# Side-chain swaps in a minibinder against a Sphingomonas MarR regulator

The target, a MarR family winged helix-turn-helix transcriptional regulator from Sphingomonas (possibly a single domain of it): MLSIRRRRETVFPDLDVGDLAWNLLLDLYIHHGVERRVSITALCATAGAPTSTALRHVNALIDSGIFTREPDPLDRRRAFVRLAPQVIAALDQFLSDQFQRAQTTLRD

The starting minibinder, 79 residues long: PSERERRERRERFFREAAAAAEAGDVERLMRRLEGLSIEEMKDLYEAYVNYLVEKGMPELYADAALFYIPMRRLIRARQ

Structure prediction before any mutation:
Amino acid sequence: MLSIRRRRETVFPDLDVGDLAWNLLLDLYIHHGVERRVSITALCATAGAPTSTALRHVNALIDSGIFTREPDPLDRRRAFVRLAPQVIAALDQFLSDQFQRAQTTLRD
Amino acid sequence: PSERERRERRERFFREAAAAAEAGDVERLMRRLEGLSIEEMKDLYEAYVNYLVEKGMPELYADAALFYIPMRRLIRARQ
Repeated sequence: MLSIRRRRETVFPDLDVGDLAWNLLLDLYIHHGVERRVSITALCATAGAPTSTALRHVNALIDSGIFTREPDPLDRRRAFVRLAPQVIAALDQFLSDQFQRAQTTLRD
Repeated sequence: PSERERRERRERFFREAAAAAEAGDVERLMRRLEGLSIEEMKDLYEAYVNYLVEKGMPELYADAALFYIPMRRLIRARQ
């Protein structure tokens, strides 16, 4: 049995940076899994915070190299964001380790 | 499976994912997915992501990410 809330708390014990940054990371991660680009506007609209606050966090994550900005080839006024490749690799490994730990505890 | 069968499975998964998410019973959702082919799992994952984004439920994104892990491993084994 997988407790999704419990697994979140055990997977990222040192990631208490804030619910907003965490949600932004996961939003991009799940879209990466379906090979879909996310515009900055769409990401901010679903962040669960005021738009100016969400945009400030997105820009900080771009400036730190955690997010990568890409211009939209169809509309230069629009930009997409995605997780930097090294962040994807780190999340893949981290989540895989935590899933294996949870699966060992809940083994059929 | 035919295109019609894949669409029907996706619609059923979407309804079940919505019901499980509203009930907070993601373990039931995971059990239902374990017997599916890689193509079926990819289709279902995509429907799940679409559903969570449409409903604006970022608190469940971690669950989707953890579901993606076994799916990605199976997909890579197929390539």

The site is largely helical. The binder's third helix meets the target's Ile30, Gly33 and Val34, and its Glu46 and Asn50 make polar contacts with Arg36 in a target loop. The fourth helix lies across two stretches of the target, one from Asn23 to Gly33 and another from Asp92 to Phe99.

Every structure and outcome here is a prediction, with no measured affinity behind it. Each trial makes swaps in the binder and is compared with the parent, the best design so far.

## Trial 1: Leu66→Ala and Arg72→Leu

Leu66→Ala with Arg72→Leu gives a large predicted loss. In the parent's fourth helix, Leu66 rests against the target's Leu95 and Arg72 forms a salt bridge with its Asp92. The variant gives up both hydrophobic bulk and a charge, and has no reliable placement on the target. Either change could be responsible.

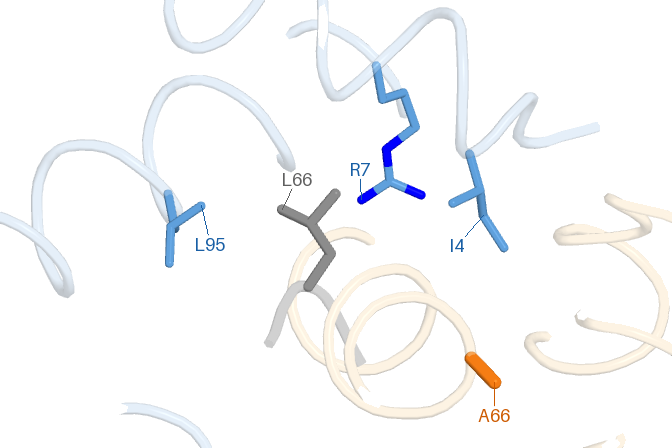
Leu66→Ala, overlaid on the parent's pose near the target's Ile4, Arg7 and Leu95, with the old side chain gray, the new one orange and target residues blue. Dashes in these pictures mark polar contacts in a single prediction; the discussion ignores those that don't recur across predictions.

## Trial 2: Glu27→Met and Tyr45→Lys

According to the prediction, Glu27→Met with Tyr45→Lys makes the binder much worse at holding the target. Glu27, in the second helix, has no lasting contact. Tyr45, in the third, covers the target's Gly33 and Val34 and hydrogen-bonds to its Ile30 backbone. No dependable pose emerges, perhaps because a flexible, charged lysine replaces a flat ring poorly.

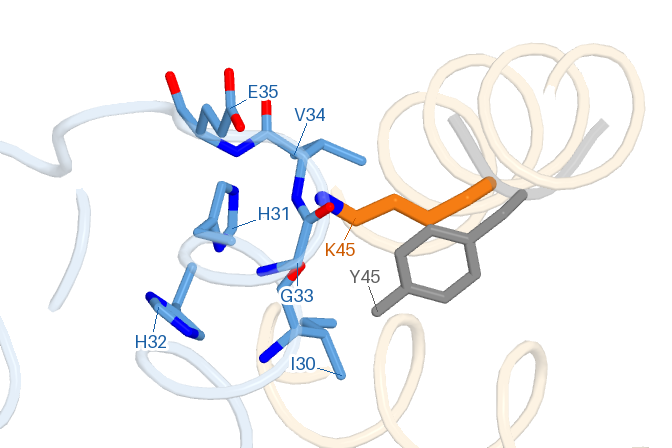
Tyr45→Lys, overlaid on the parent's pose beside target residues Ile30 to Glu35.

## Trial 3: Ala17→Val and Pro70→Phe

When Ala17→Val with Pro70→Phe is set against the parent, the modelled advantage lies strongly with the variant. Position 17, in the first helix, makes no regular contact either way, while position 70 meets the target's Phe99 both before and after. Phenylalanine offers an aromatic partner, and removing proline may steady the fourth helix, although neither swap is tested alone. Both are carried forward.

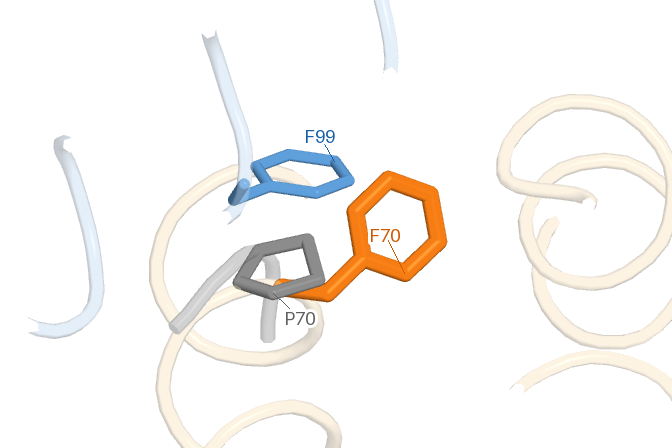
Pro70→Phe beside the target's Phe99.

## Trial 4: Asp25→Met and Ala64→Met

Applied to the parent, Asp25→Met with Ala64→Met heavily disfavors predicted binding. Asp25, in a loop, only grazes the target's Leu106, as Ala64 in the fourth helix does its Ile30. The variant finds no convincing pose, which such faint contacts do not explain.

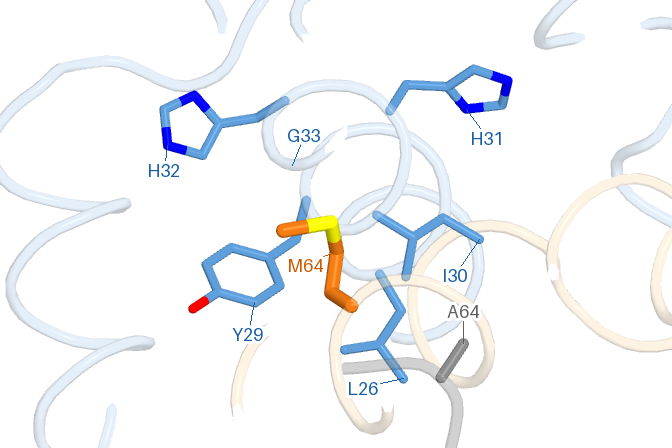
Ala64→Met, overlaid on the parent's pose near the target's Leu26 and Tyr29 to Gly33.

## Trial 5: Glu27→Asn and Ala65→Ile

With Glu27→Asn and Ala65→Ile, the modelled association seems to deteriorate sharply. Glu27 has no regular partner, but Ala65, in the fourth helix, fits against the target's Tyr29 and Leu95. The complex becomes uncertain, plausibly because a branched side chain needs more room than this spot allows.

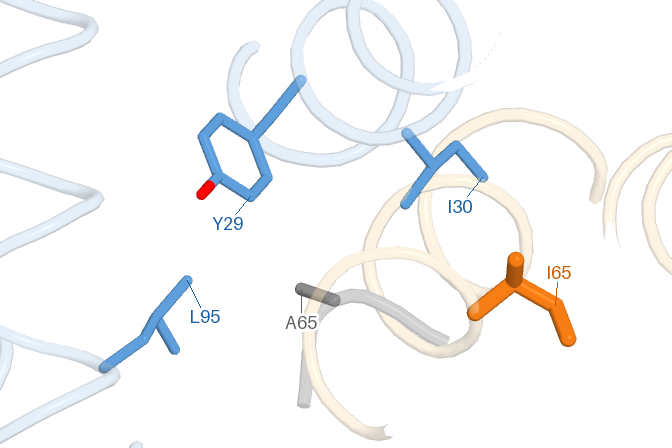
Ala65→Ile, overlaid on the parent's pose by the target's Tyr29, Ile30 and Leu95.

## Trial 6: Tyr45→Phe and Ala47→Leu

In silico, the affinity of the Tyr45→Phe, Ala47→Leu variant is on par with the parent's. Phe45 gives up the hydrogen bond but still covers the target's Gly33 and Val34, suggesting that the ring matters more than the hydroxyl. Position 47 stays out of contact, and the binder's Val53 replaces Val49 against the target's His31. The parent is retained.

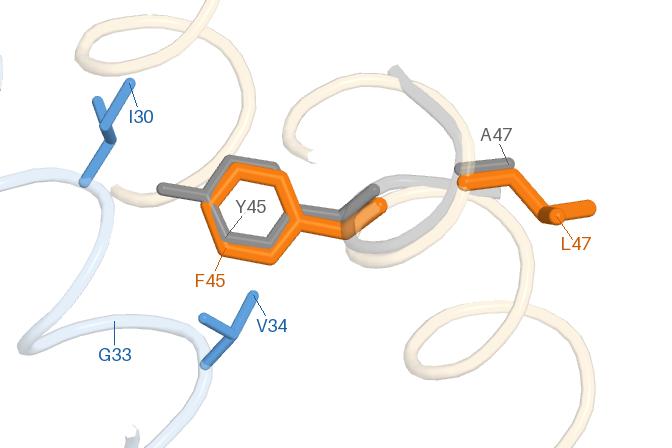
Tyr45→Phe and Ala47→Leu, with the target's Ile30, Gly33 and Val34.

## Trial 7: Ala65→Val and Arg73→Val

For Ala65→Val with Arg73→Val, the computed verdict is a large loss, and the binder cannot be placed with confidence. Arg73, in the fourth helix, lies against the target's Phe99 in the parent, and valine has far less reach. Even valine may also crowd the target's Tyr29 and Leu95 from position 65.

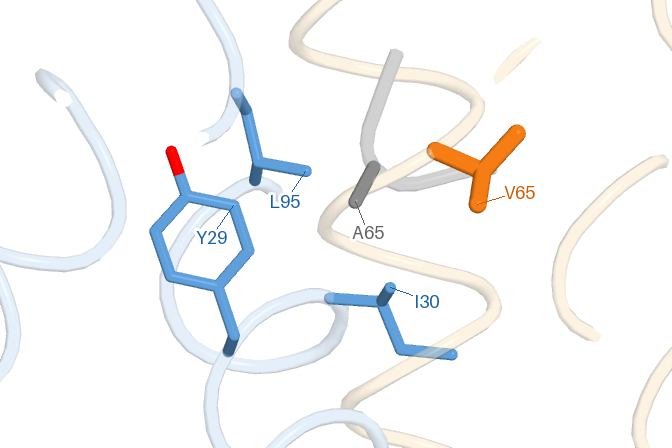
Ala65→Val, overlaid on the parent's pose by the target's Tyr29, Ile30 and Leu95.

## Trial 8: Asp63→Val and Tyr68→Leu

Asp63→Val with Tyr68→Leu is predicted to leave the binder far less able to hold the target. Both lie in the fourth helix, where Asp63 has no stable contact and Tyr68 lies against the target's Tyr29 and Gly33. No clear pose results. Leucine may be unable to reproduce a ring's flat fit over glycine.

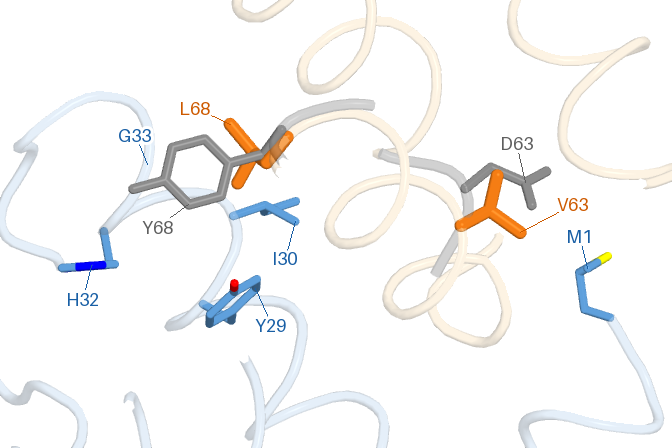
Tyr68→Leu and Asp63→Val, overlaid on the parent's pose with the target's Met1, Tyr29, Ile30, His32 and Gly33.

## Trial 9: Gly24→Val and Ala62→Asp

Comparing Gly24→Val plus Ala62→Asp with the parent, the prediction favors the parent. Ala62, in the fourth helix, touches the target's Ile4. Aspartate also reaches its Leu26, forms a salt bridge with Arg5 and hydrogen-bonds to Trp22. Loop position 24 moves from grazing the target's Leu106 to meeting its Met1. The added contacts may not repay the cost of burying a charge among hydrophobic groups, or of stiffening a glycine loop.

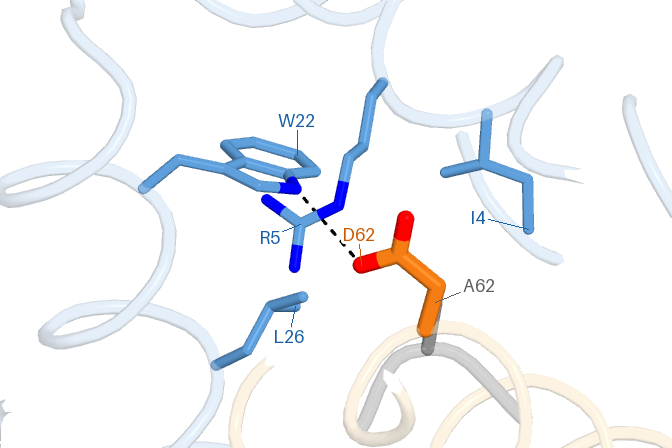
Ala62→Asp among the target's Ile4, Arg5, Trp22 and Leu26.

## Trial 10: Arg72→Lys and Arg73→Ala

Introducing Arg72→Lys and Arg73→Ala strongly disfavors binding in the model, leaving no trustworthy pose. Lysine keeps the charge that pairs with the target's Asp92, though with a different geometry, while alanine removes most of the side chain that meets its Phe99. Keeping that charge is evidently not enough.

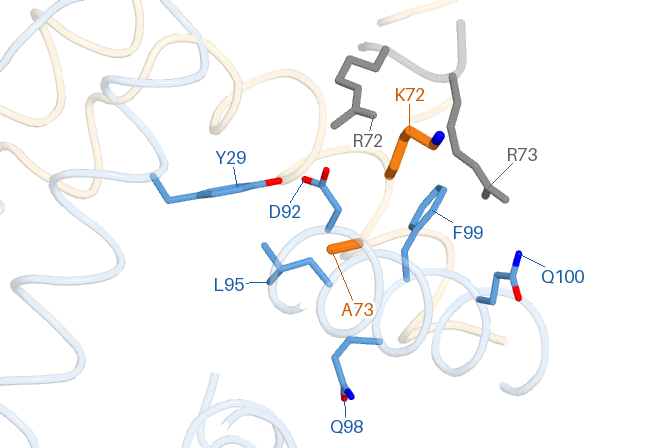
Arg73→Ala and Arg72→Lys, overlaid on the parent's pose near the target's Tyr29, Asp92, Leu95 and Phe99.

## Trial 11: Pro58→Arg and Arg72→Leu

With Pro58→Arg and Arg72→Leu, the computed association appears far weaker. In the parent, Pro58 touches the target's Asn23 and Arg72 pairs with its Asp92, at opposite ends of the fourth helix's contact face. The variant's placement is unresolved, so the two effects cannot be separated.

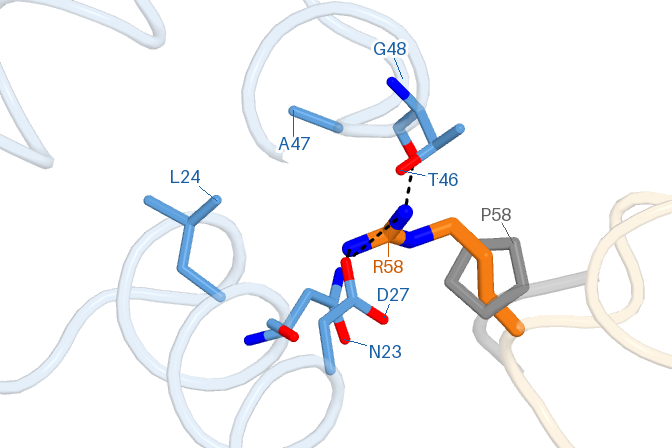
Pro58→Arg near the target's Asn23, Asp27 and Thr46 to Gly48.

## Trial 12: Glu27→Lys and Arg72→Gln

The Glu27→Lys, Arg72→Gln variant has a predicted affinity level with the parent's. Gln72 no longer engages the target's Asp92, while Lys27 gains a contact with its Leu106. The salt bridge thus looks dispensable, at least alongside Lys27, and its loss alone may not explain the earlier results at position 72. The parent stays.

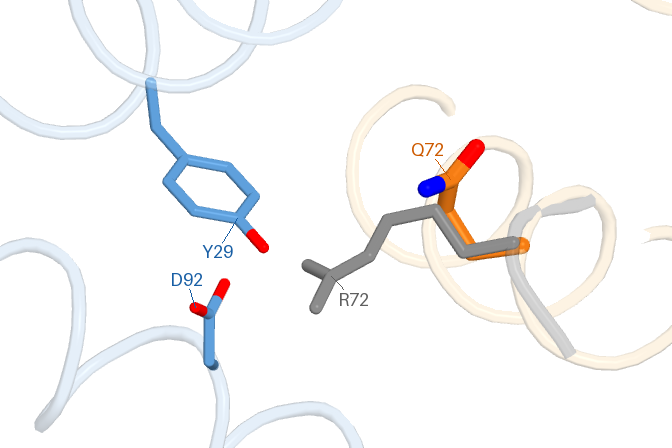
Arg72→Gln with the target's Tyr29 and Asp92.

## Trial 13: Pro58→Lys and Ala62→Phe

Pro58→Lys with Ala62→Phe gives a large predicted gain. Where alanine meets only the target's Ile4, Phe62 nestles among Ile4, Trp22, Leu26, Phe94, Leu95 and Gln98. Lys58 leaves the target's Asn23 to lie against Ala47 and hydrogen-bond to the Thr46 backbone. Filling a mostly hydrophobic pocket with a ring is an attractive explanation, but the lysine may share the credit. Both swaps enter the parent.

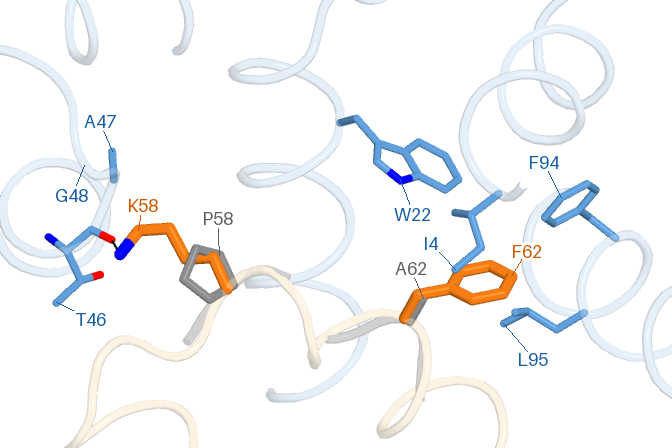
Ala62→Phe and Pro58→Lys, with the target's Ile4, Trp22, Thr46 to Gly48, Phe94 and Leu95.

## Trial 14: Lys58→Asn and Ala64→Ile

According to the model, Lys58→Asn with Ala64→Ile greatly weakens the binder's hold. The shorter Asn58 touches the target's Asn23 and bonds to the backbone of Ala47 instead of Thr46. Ile64 presses on the target's Ile30, and the binder's Val49 loses the target's Val34. Lysine's reach may matter, or bulk at 64 may shift the helices, which would also fit the methionine result.

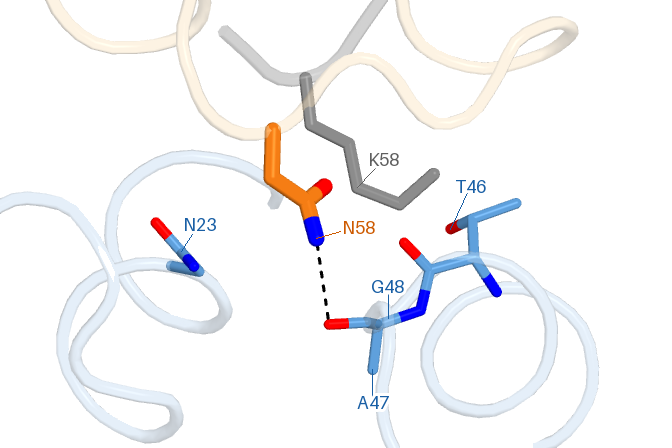
Lys58→Asn with the target's Asn23, Thr46, Ala47 and Gly48.

## Trial 15: Tyr45→Ala and Arg72→Lys

Between the Tyr45→Ala, Arg72→Lys variant and the parent, the predicted advantage goes to the parent by a wide margin. Alanine removes the ring covering the target's Gly33 and Val34, and no secure pose remains. This fits a need for an aromatic residue at 45, although lysine opposite the target's Asp92 may contribute.

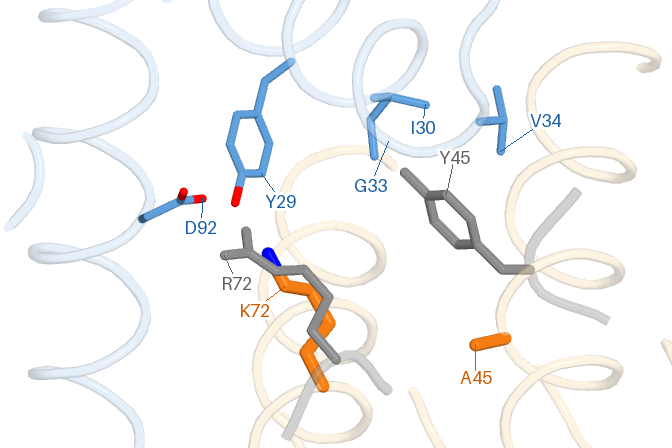
Tyr45→Ala and Arg72→Lys, with the target's Tyr29, Ile30, Gly33, Val34 and Asp92.

## Trial 16: Ile69→Asp and Arg73→Leu

Applied to the parent, Ile69→Asp with Arg73→Leu disfavors computed binding. Ile69, in the fourth helix, rests on the target's Asp92, Leu95 and Ser96. Aspartate gains a hydrogen bond to Ser96 and contact with Phe99, but brings a negative charge close to Asp92, and repulsion probably outweighs those gains. Position 73 only brushes the target before and after.

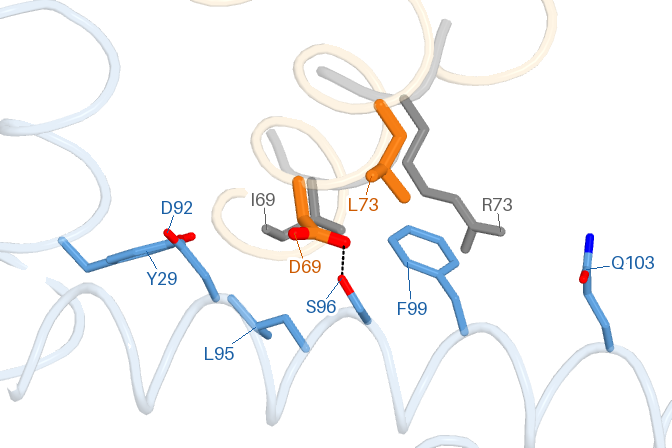
Ile69→Asp and Arg73→Leu near the target's Asp92, Leu95, Ser96 and Phe99.

## Trial 17: Glu34→Leu and Met71→Leu

With Glu34→Leu and Met71→Leu, the predicted association deteriorates markedly. Neither position, in the second and fourth helices respectively, keeps contact with the target before or after. Elsewhere, the binder's Leu66 gains the target's Gln98 and its Val53 loses the target's His31. These small shifts do not account for the outcome, which may arise within the binder's fold.

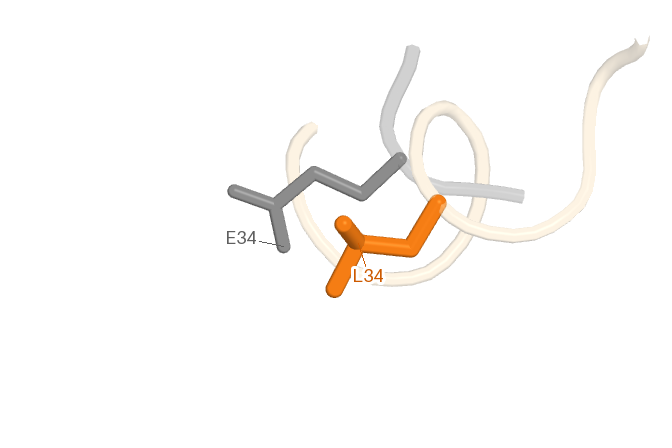
Glu34→Leu, with no target residue near enough to be drawn.

## Trial 18: Tyr61→Glu and Phe62→Trp

In silico, the affinity of the Tyr61→Glu, Phe62→Trp variant falls far below the parent's, and its pose is indeterminate. Tyr61 spans the target's Leu26, Asp27 and Ile30, so glutamate would trade a ring for a charge beside another acid. Tryptophan may also be too large for the pocket that holds Phe62.

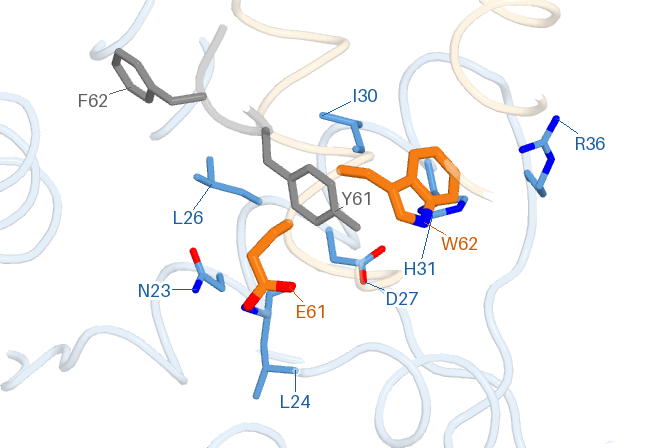
Phe62→Trp and Tyr61→Glu, overlaid on the parent's pose near the target's Asn23, Leu26, Asp27 and Ile30.

## Trial 19: Phe62→Met and Ala65→Thr

For Phe62→Met with Ala65→Thr, the modelled verdict is a large loss, with no well-defined complex. Methionine is hydrophobic but may fill the pocket less well than a rigid ring. Threonine, like isoleucine and valine, branches close to the backbone and may crowd the target's Tyr29 and Leu95.

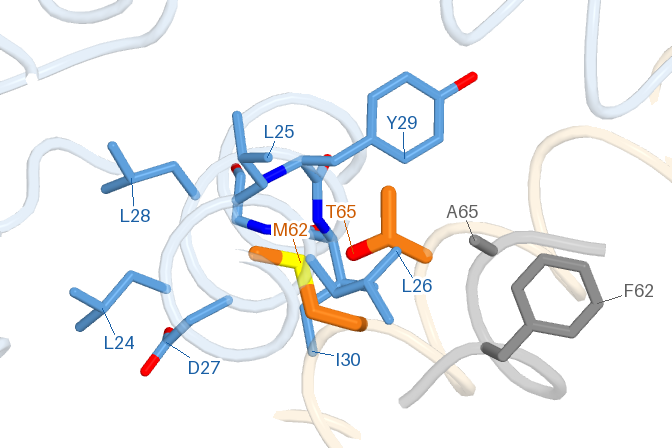
Phe62→Met and Ala65→Thr, overlaid on the parent's pose beside target residues Leu24 to His31.

## The resulting design

The best design comes from trial 13 and carries Ala17→Val, Pro58→Lys, Ala62→Phe and Pro70→Phe. It is predicted to bind far better than the start, with a confidently modelled interface.

Its sequence: PSERERRERRERFFREVAAAAEAGDVERLMRRLEGLSIEEMKDLYEAYVNYLVEKGMKELYFDAALFYIFMRRLIRARQ

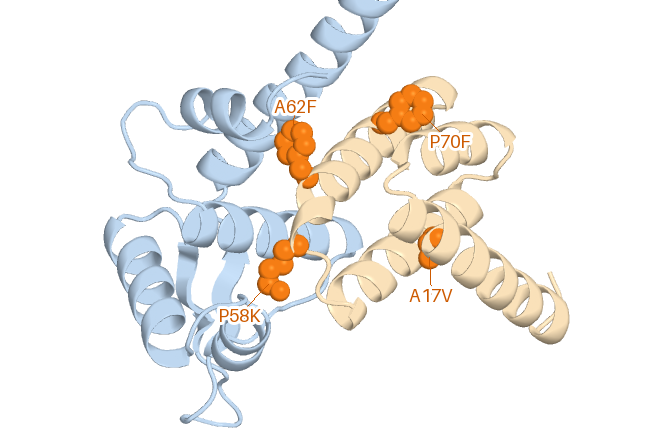
The whole final complex, with the target pale blue, the binder pale orange and side chains that differ from the start as orange spheres.

## What this target wants from a binder

The predictions favor a fourth helix rich in aromatic and hydrophobic side chains. Phe62 fills the pocket around the target's Trp22 and Phe94, Phe70 meets its Phe99, and Tyr61 and Tyr68 flank its Tyr29–Ile30 segment. Leu66, Ile69 and a small Ala65 gather around the target's Leu95, while Lys58 reaches its Thr46 backbone. On the third helix, position 45 appears to need a ring, either tyrosine or phenylalanine. The binder's Glu46 and Asn50 engage the target's Arg36 throughout the accepted designs but are untested.

Since all swaps come in pairs, the cautions are inferences. The predictions disfavor larger residues at 64, branched ones at 65, acids at 61, 62 or 69, and loss of the rings at 45 and 68. At 72, glutamine is tolerated in one pairing, whereas every variant with lysine or leucine fares poorly. Extra hydrogen bonds and salt bridges seem to count for less here than side chains whose shape and polarity match the surface.